The target is an SGNH/GDSL hydrolase family protein from an unclassified Clostridium.

Target sequence: MTVENKGCGGAFSYQINKYLDTLISSDDNLVFVLMGLNDRKRKNGMGELKANCECVVDQLIRKGKMVVLLTPTPSVHSNEYYPNRIYHTDEVVGILRDIADSKNFLLVDNYKYITEHLAKNQLVIDDVIYGEGCINDGLHPSDYVQKLIFQNLIETLQI

Starting nanobody, numbered sequentially along the chain: QVQLQESGGGLVQAGGSLRLSCAASGTSSSIIAMGWYRQAPGKERELVAGIFRTGGTQYADSVKGRFTISRDNAKNTVYLQMNSLKPEDTAVYYCAVFIRRRDNPPEVTEYWGQGTQVTVSS

Predicted complex (target, then binder):
């Protein structure tokens, strides 16, 4: 499960599409796919995301992989509204949901799960990820957020 | 020890049907997904059909509309109904199961059957 766990670090969907063969081990037959956060920076980023994600998942199916799509966690306020963002995370989420629905893939909807959980506890993502400074060092989500991601995965897959 | 017992292969004329079964035993962990793969001589192994515990299915384009995958979660058994068989479907068919490890971090382990021969004569 290599492709989805690398998405937070900075790949555009076109790079994932272009280099898919180097990203995927021949030994991994169940693949979790997440992409699109960097595409928020590109002029036609949501059109590119749709086309590239569809192409990637189609290639994975042809390579004999079973595919699960994921949506990203919510972004902290400062990241969401950084000046180079043409699009926002909810637009990425919408594209990924539409792809999963149109292709009948399972979707681990982290955005929905975490947003709803935080709202029930009168929190926003800024309260629980890496502390109040919103320091995005790229190393790990907080233990709190990681637990929610895992809980959502277990519930969605019914495992 | 996870064990897979495949059955249902054989020889059939083109246009005929077969039903494959694969029962998984020896695991207390939930099986995330089960699938059927095939390998013809000199070719790479390819996914034929997969099914998630939730019931969602995925098929190779070459078998859509002809093959149907299903599973019985209570019996940990996956089935492949193969209709309108063609000589091109001749291969060894392998059952695979994908099981979540309980250890942190979560990992998926794949287990494979020994294979069952399907031969479609023209």
């Amino acid at each position: 499960m290599t492709v989805e766990n690398k998405g937070c670090g900075g790949a555009f969907s076109y790079q994932i599409n272009k280099y898919l063969d180097t990203l995927i081990s021949s030994d991994d037959n169940l693949v979790f796919v997440l992409m699109g956060l960097n595409d928020r920076k590109r002029k036609n980023g949501m059109g590119e995301l749709k086309a590239n994600c569809e192409c990637v998942v189609d290639q994975l199916i042809r390579k004999g992989k079973m595919v699960v799509l994921l949506t990203p966690t919510p972004s902290v306020h400062s990241n969401e509204y950084y000046p180079n963002r043409i699009y926002h995370t909810d637009e990425v989420v919408g594209i990924l949901r539409d792809i999963a629905d149109s292709k009948n893939f399972l979707l681990v909807d982290n955005y929905k799960y975490i947003t709803e959980h935080l709202a029930k506890n009168q929190l926003v993502i800024d309260d629980v990820i890496y502390g109040e400074g919103c320091i995005n060092d790229g190393l790990h989500p907080s233990d709190y957020v990681q637990k929610l991601i895992f809980q959502n995965l277990i519930e969605t897959l019914q495992i | 020890q996870v064990q897979l017992q495949e059955s249902g292969g054989g020889l059939v004329q083109a246009g005929g049907s077969l039903r494959l079964s694969c029962a998984a035993s020896g695991t207390s962990s939930s099986i995330i997904a089960m699938g059927w793969y095939r390998q013809a001589p000199g070719k790479e192994r390819e996914l034929v059909a997969g099914i998630f515990r939730t019931g969602g299915t995925q098929y190779a384009d070459s078998v859509k509309g002809r093959f149907t995958i299903s599973r019985d979660n209570a019996k940990n058994t996956v089935y492949l109904q193969m209709n309108s068989l063609k000589p091109e479907d001749t291969a060894v068919y392998y059952c695979a199961v994908f099981i979540r490890r309980r250890d942190n971090p979560p990992e998926v382990t794949e287990y494979w059957g020994q294979g069952t021969q399907v031969t479609v004569s023209s």

Every structure and outcome here comes from computed predictions of the interface, not from measurements.

What does Ile32Tyr/Arg53Lys, in CDR1 and CDR2, do to the starting nanobody?

Prediction: The modelled interaction gets much weaker. Originally, binder Ile32 rests against target Ile159, and binder Arg53 hydrogen-bonds to the backbone of target Gln158. The variant cannot be placed reliably on the target, so its contacts cannot show which substitution is responsible. The starting sequence remains the working design.

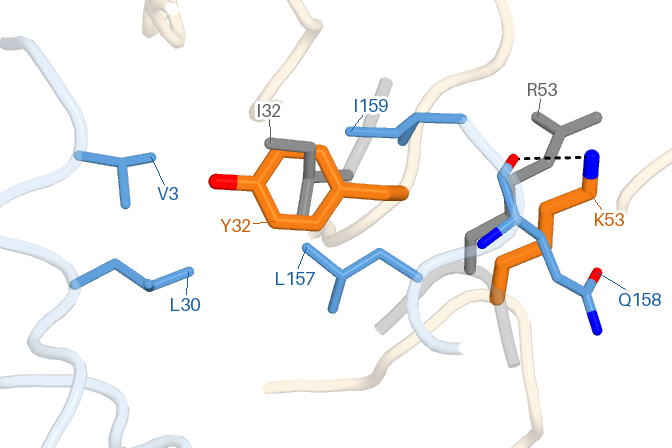
Ile32Tyr/Arg53Lys is shown near target Leu30, Leu157, Gln158 and Ile159, with old side chains in gray, new ones in orange and target residues in blue. Throughout, dashed lines are the polar contacts of just the one model drawn; the text goes by what most predictions agree on, which may be fewer bonds.

How does Gly50Glu/Thr54Met, both in CDR2, fare?

Prediction: This step is expected to hurt badly and is dropped. Binder Gly50 only grazes target Met66, while binder Thr54 lies against target Leu106, Leu157 and Gln158. No dependable binding arrangement emerges afterward. A charged glutamate may sit poorly beside a nonpolar methionine, but its effect is not isolated.

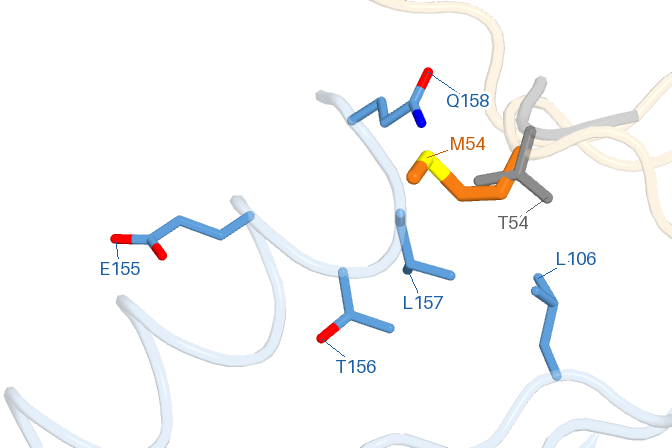
Thr54Met is overlaid on the earlier pose, near target Leu106, Leu157 and Gln158.

What follows from Ala33Leu/Phe52Leu, in CDR1 and CDR2?

Prediction: The modelled interaction gets weaker, so neither substitution is kept. Binder Phe52 spans a hydrophobic patch of target Leu30, Met66, Val68 and Leu106, of which leucine reaches only Leu106. Binder Leu33 keeps alanine's contact with target Met66 and adds Leu30. The nanobody shifts, gaining framework hydrogen bonds but losing the one from its Arg53 to target Gln158.

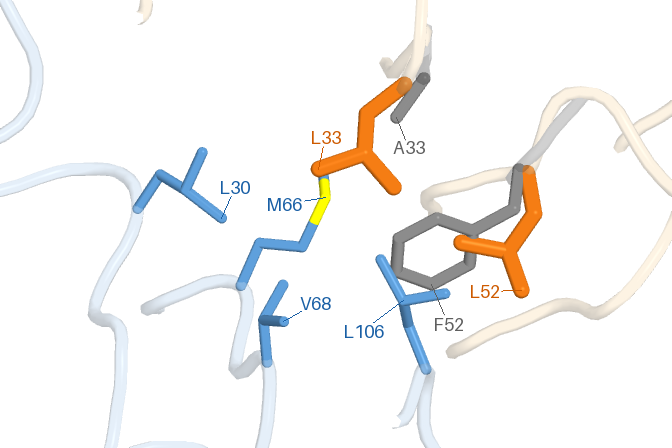
Ala33Leu/Phe52Leu appears with target Leu30, Met66, Val68 and Leu106, the old binder overlaid on the new pose.

What is the effect of Val108Asn in CDR3?

Prediction: The modelled interaction stays about the same, and valine is retained. Binder Val108 touches target Leu30, whereas the polar asparagine finds no lasting partner. Binder Gln58 also loses touch with target Ile61. These contacts appear to contribute little in this design.

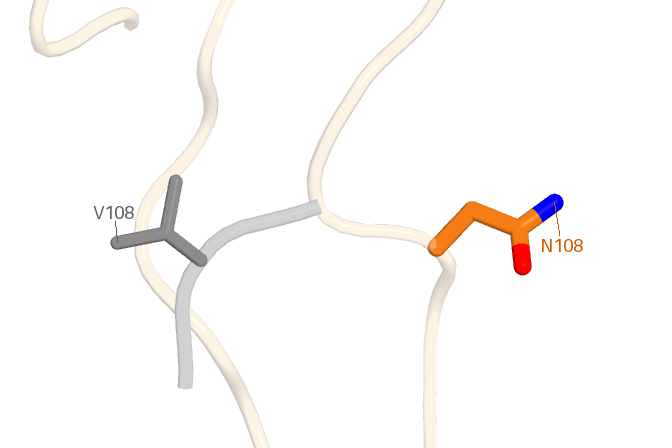
Val108Asn is shown with the old binder overlaid on the new pose and no target residue near enough to draw.

What happens with Phe98Thr in the same loop?

Prediction: A much weaker modelled interaction results, and the binder keeps Phe98. Its ring lies against target Asn29, Leu30 and Met66; with threonine, the nanobody has no reliable placement. Since this substitution stands alone, it shows that the position matters, probably because a small polar side chain cannot cover the same surface.

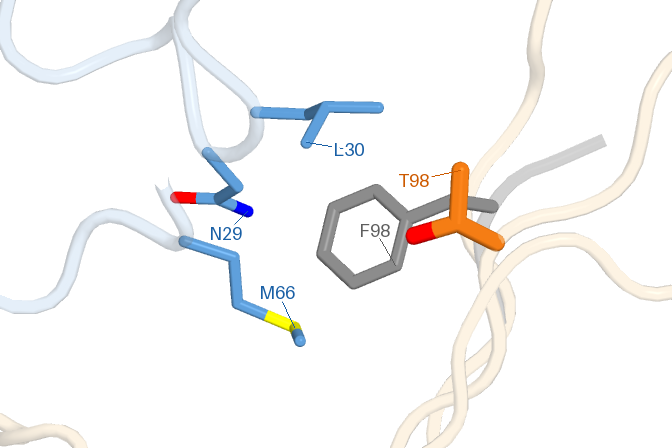
Phe98Thr is shown beside target Asn29, Leu30 and Met66.

How does the working design respond to Gly50Ala/Thr54Asn in CDR2?

Prediction: The pair is expected to hurt greatly and is discarded. No trustworthy complex is obtained. Even a methyl group at binder position 50 might crowd the area near target Met66, or asparagine might suit target Leu106 and Leu157 less well than threonine does. The step cannot separate these possibilities.

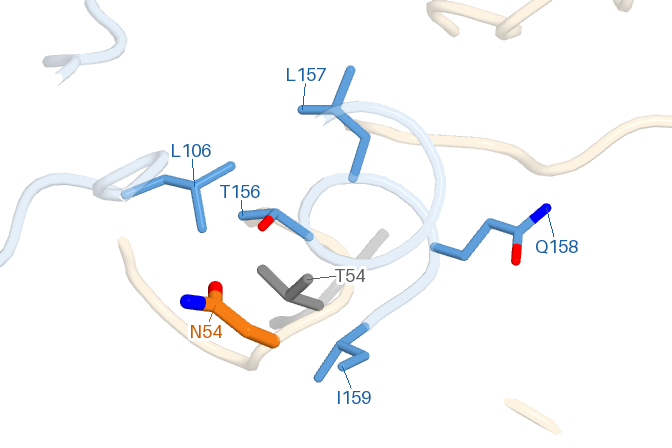
Thr54Asn is drawn with target Leu106 and Thr156 through Ile159.

What comes of Ile32Leu/Phe52Tyr, in CDR1 and CDR2?

Prediction: The modelled interaction weakens, leaving the working design unchanged. Binder position 32 trades target Ile159 for Leu30 and Leu157. Binder Tyr52 hydrogen-bonds to the backbone of target Val67 and touches Met66 and Phe105, but gives up target Leu30, Val68 and Leu106. Satisfying the new hydroxyl may draw the ring off the hydrophobic patch.

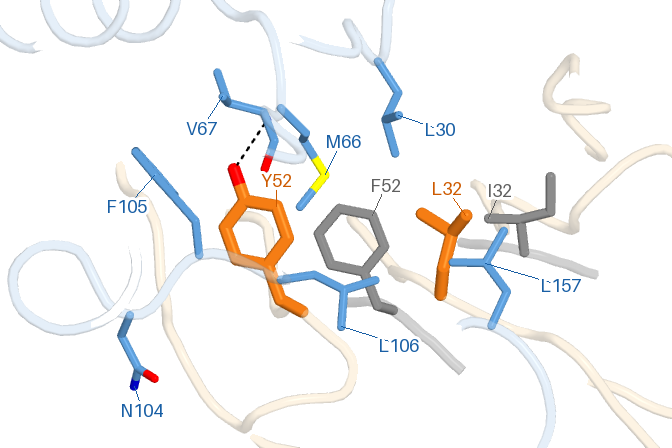
Ile32Leu/Phe52Tyr appears among target Leu30, Met66, Val67, Phe105, Leu106 and Leu157.

What does Ala33Thr/Gln58Gly, across the same loops, bring?

Prediction: It is expected to hurt severely and is set aside. Binder Ala33 meets target Met66, while binder Gln58 contacts target Ile61 and Phe105 and hydrogen-bonds to the Val67 backbone. The variant's position is uncertain. Glycine has no side chain to do glutamine's work, though the bulkier threonine could also contribute.

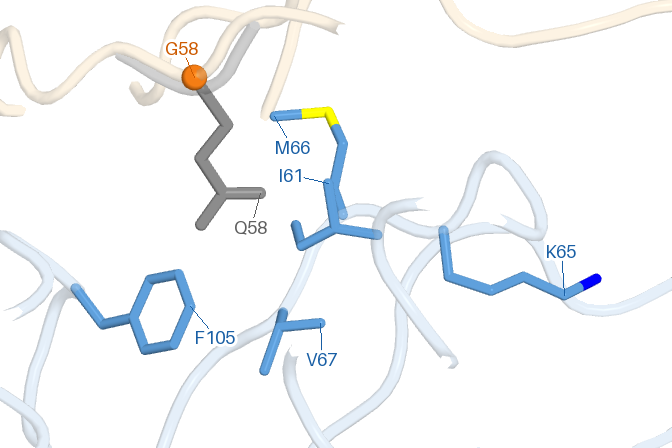
Gln58Gly is overlaid on the earlier pose, near target Ile61, Lys65, Val67 and Phe105.

How does Arg53Lys/Thr54Pro, at adjacent CDR2 positions, turn out?

Prediction: The modelled interaction gets stronger, and this becomes the working design. Binder Lys53 preserves the hydrogen bond to the backbone of target Gln158, and proline meets target Leu106, Leu157 and Gln158 just as threonine does. These unchanged contacts do not explain the gain; proline may steady the loop by restricting its backbone. Lysine's presence here also points toward Ile32Tyr as the likelier problem in the first step.

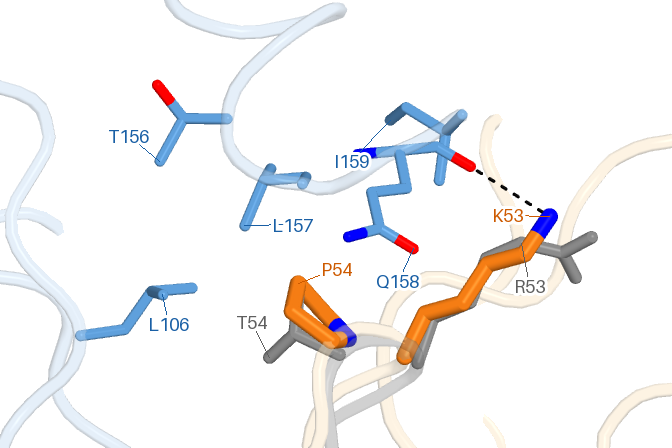
Arg53Lys/Thr54Pro is shown with target Leu106 and Thr156 through Ile159.

What happens with Gly50Pro/Glu107His, in CDR2 and CDR3?

Prediction: The modelled interaction becomes far weaker, and the pair is dropped. Binder Pro50 presses on target Met66, but binder Ala33 and Phe52 lose that residue, and binder Phe98 loses target Leu30. Binder position 107 goes from brushing target Met1 to no stable contact. Filling the space at position 50 plausibly displaces more useful packing.

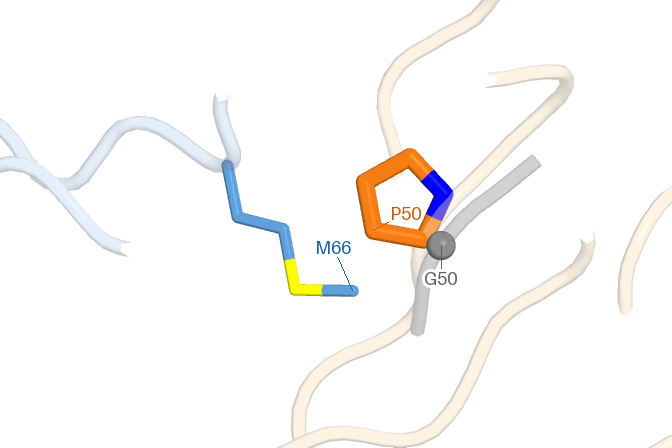
Gly50Pro is drawn next to target Met66.

What is the result of Pro54Ile/Thr57Val in CDR2?

Prediction: This step is expected to hurt a great deal, so it is not adopted. Binder Ile54 still meets target Leu106, Leu157 and Gln158, and binder position 57 still only skims target Asn104. Binder Ile32 exchanges target Leu157 for Leu30. Such modest changes hardly explain the loss, although it fits a role for proline in shaping the loop.

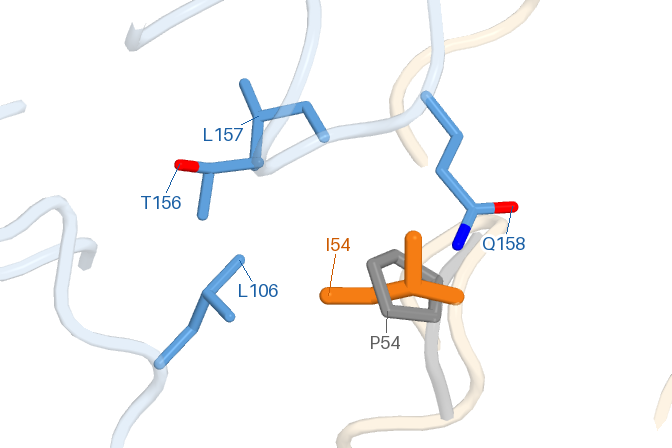
Pro54Ile appears beside target Leu106, Thr156, Leu157 and Gln158.

How does Ile32Val/Phe52Leu, in CDR1 and CDR2, compare with the working design?

Prediction: Its modelled interaction is much weaker, and it is discarded. Binder Val32 keeps target Leu157 but not Ile159. Binder Leu52 again holds only target Leu106, losing Leu30, Met66 and Val68. Hydrogen bonds from binder Lys53 and Glu110 to the target backbone also disappear.

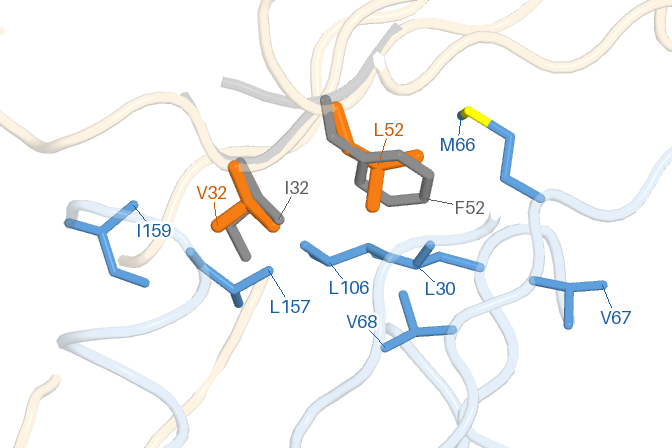
Ile32Val/Phe52Leu is shown with target Leu30, Met66, Val68, Leu106, Leu157 and Ile159.

What does Ile32Val/Gly56Thr, in the same loops, do?

Prediction: It is expected to help, and both substitutions join the working design. Binder Val32 keeps target Ile159 and releases Leu157. Where glycine has no lasting contact, binder Thr56 reaches target Leu106, taking it over from binder Pro54. Threonine's methyl group may suit that leucine, though neither substitution is tested alone. Because valine is tolerated here, Phe52Leu looks the likelier cause of the preceding loss.

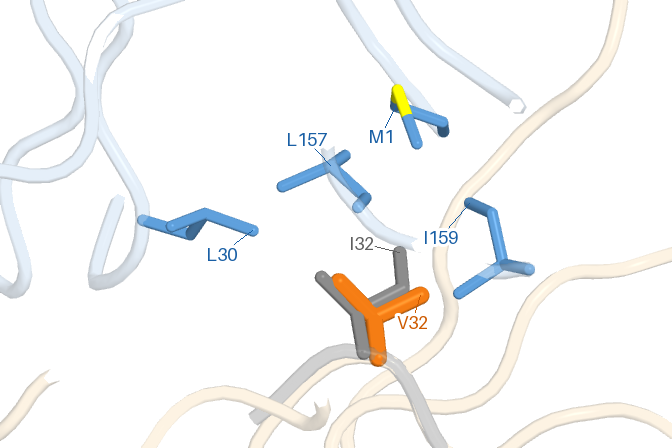
Ile32Val is drawn near target Met1, Leu30, Leu157 and Ile159.

What follows from Pro106Phe in CDR3?

Prediction: The modelled interaction strengthens, and the substitution is carried forward. Proline touches only target Phe150, whereas binder Phe106 lies among target Phe32, Leu70, Ile149, Phe150 and Leu153. Nearby, binder Pro105 gains target Leu153 and Ile154, and binder Val108 regains target Leu30. The gain belongs to this substitution alone, probably because the large ring covers nonpolar surface beyond proline's reach.

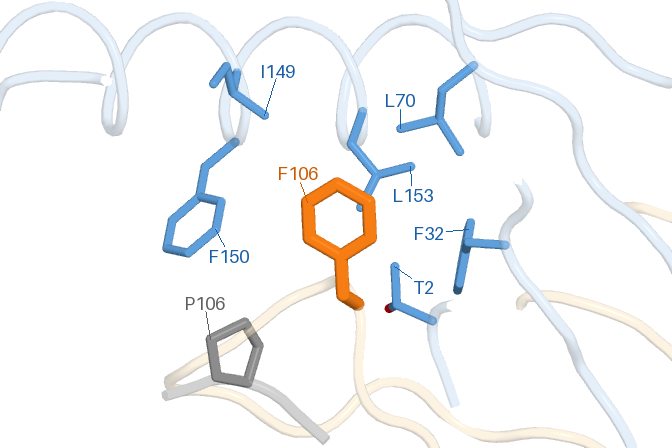
Pro106Phe appears with target Phe32, Leu70, Ile149, Phe150 and Leu153, the old binder overlaid on the new pose.

How does Phe52Leu/Pro105Ala, in CDR2 and CDR3, fare?

Prediction: The pair is expected to hurt substantially and is left out. Binder Leu52 touches target Val68, Leu106 and Leu157 but misses Leu30 and Met66. Binder Pro105 sits against target Phe150, Leu153 and Ile154, while alanine merely brushes that helix. Binder Tyr37 and Arg100 also lose hydrogen bonds to the target backbone. Reduced packing at either site could be responsible.

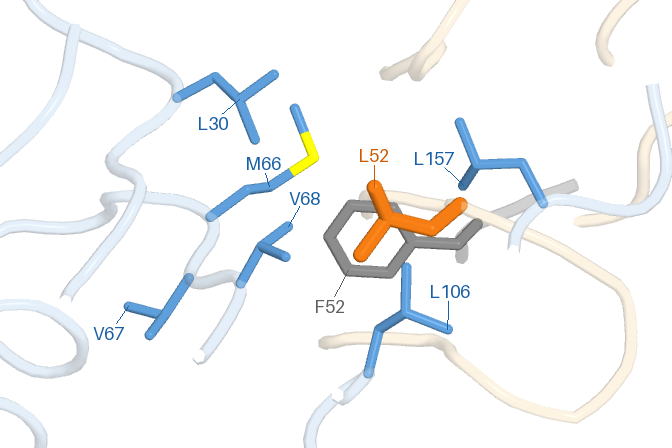
Phe52Leu is shown among target Leu30, Met66, Val68, Leu106 and Leu157.

What comes of Phe52Pro/Thr57Ala in CDR2?

Prediction: The modelled interaction weakens sharply, so the working design stands. Of the patch beneath the phenylalanine, binder Pro52 retains only target Val68. Binder Ala57 gains a backbone hydrogen bond to target Asn104, and binder Lys53 moves its hydrogen bond from target Gln158 to Thr156. These polar contacts apparently cannot replace the lost hydrophobic coverage.

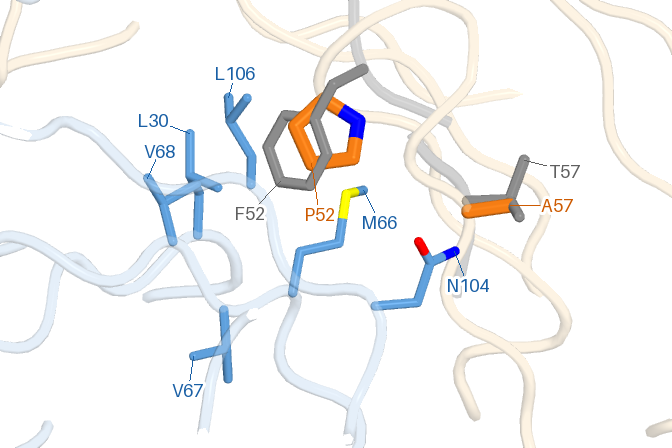
Phe52Pro/Thr57Ala is drawn with target Leu30, Met66, Val68, Asn104 and Leu106.

What is the effect of Ser30Pro/Asn104Ser, in CDR1 and CDR3?

Prediction: The modelled interaction is essentially unchanged, and the pair is not taken up. Binder Pro30 touches target Ile159 as serine does, while the shorter binder Ser104 nearly loses asparagine's contact with target Phe150. Both positions seem tolerant, although opposing effects could cancel.

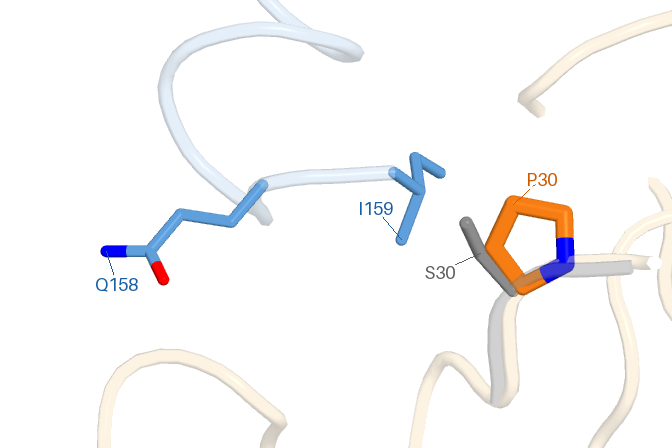
Ser30Pro appears beside target Gln158 and Ile159.

The best design overall carries Ile32Val/Arg53Lys/Thr54Pro/Gly56Thr/Pro106Phe. Its modelled interaction is far stronger than the starting nanobody's, and its interface is predicted with confidence.

Final sequence: QVQLQESGGGLVQAGGSLRLSCAASGTSSSIVAMGWYRQAPGKERELVAGIFKPGTTQYADSVKGRFTISRDNAKNTVYLQMNSLKPEDTAVYYCAVFIRRRDNPFEVTEYWGQGTQVTVSS

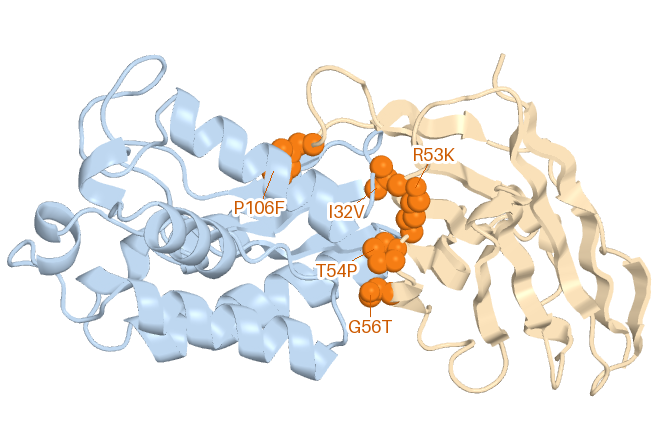
The final complex is shown with the target in pale blue, the binder in pale orange and the side chains that differ from the start as orange spheres.

Against this target, the predictions favor broad hydrophobic coverage by phenylalanines. Binder Phe52 covers target Leu30, Met66, Val68 and Leu106, with binder Phe98 alongside. Binder Phe106, next to Pro105, engages the target helix around Phe150 and the nearby strands. Compact side chains fit around these anchors, with binder Val32, Pro54 and Thr56 each arriving as part of a favorable pair.

The predictions also favor polar side chains that reach the target backbone: binder Tyr37 to target Gly64, Lys53 to target Gln158, Gln58 to target Lys65 and Val67, Arg100 to target Ile159, and Glu110 to target Asn29.

They argue against a small polar residue at binder position 98 and, on evidence from paired substitutions only, against replacing binder Phe52 or enlarging Gly50 or Ala33. Above all, they disfavor giving up hydrophobic coverage in exchange for a new hydrogen bond.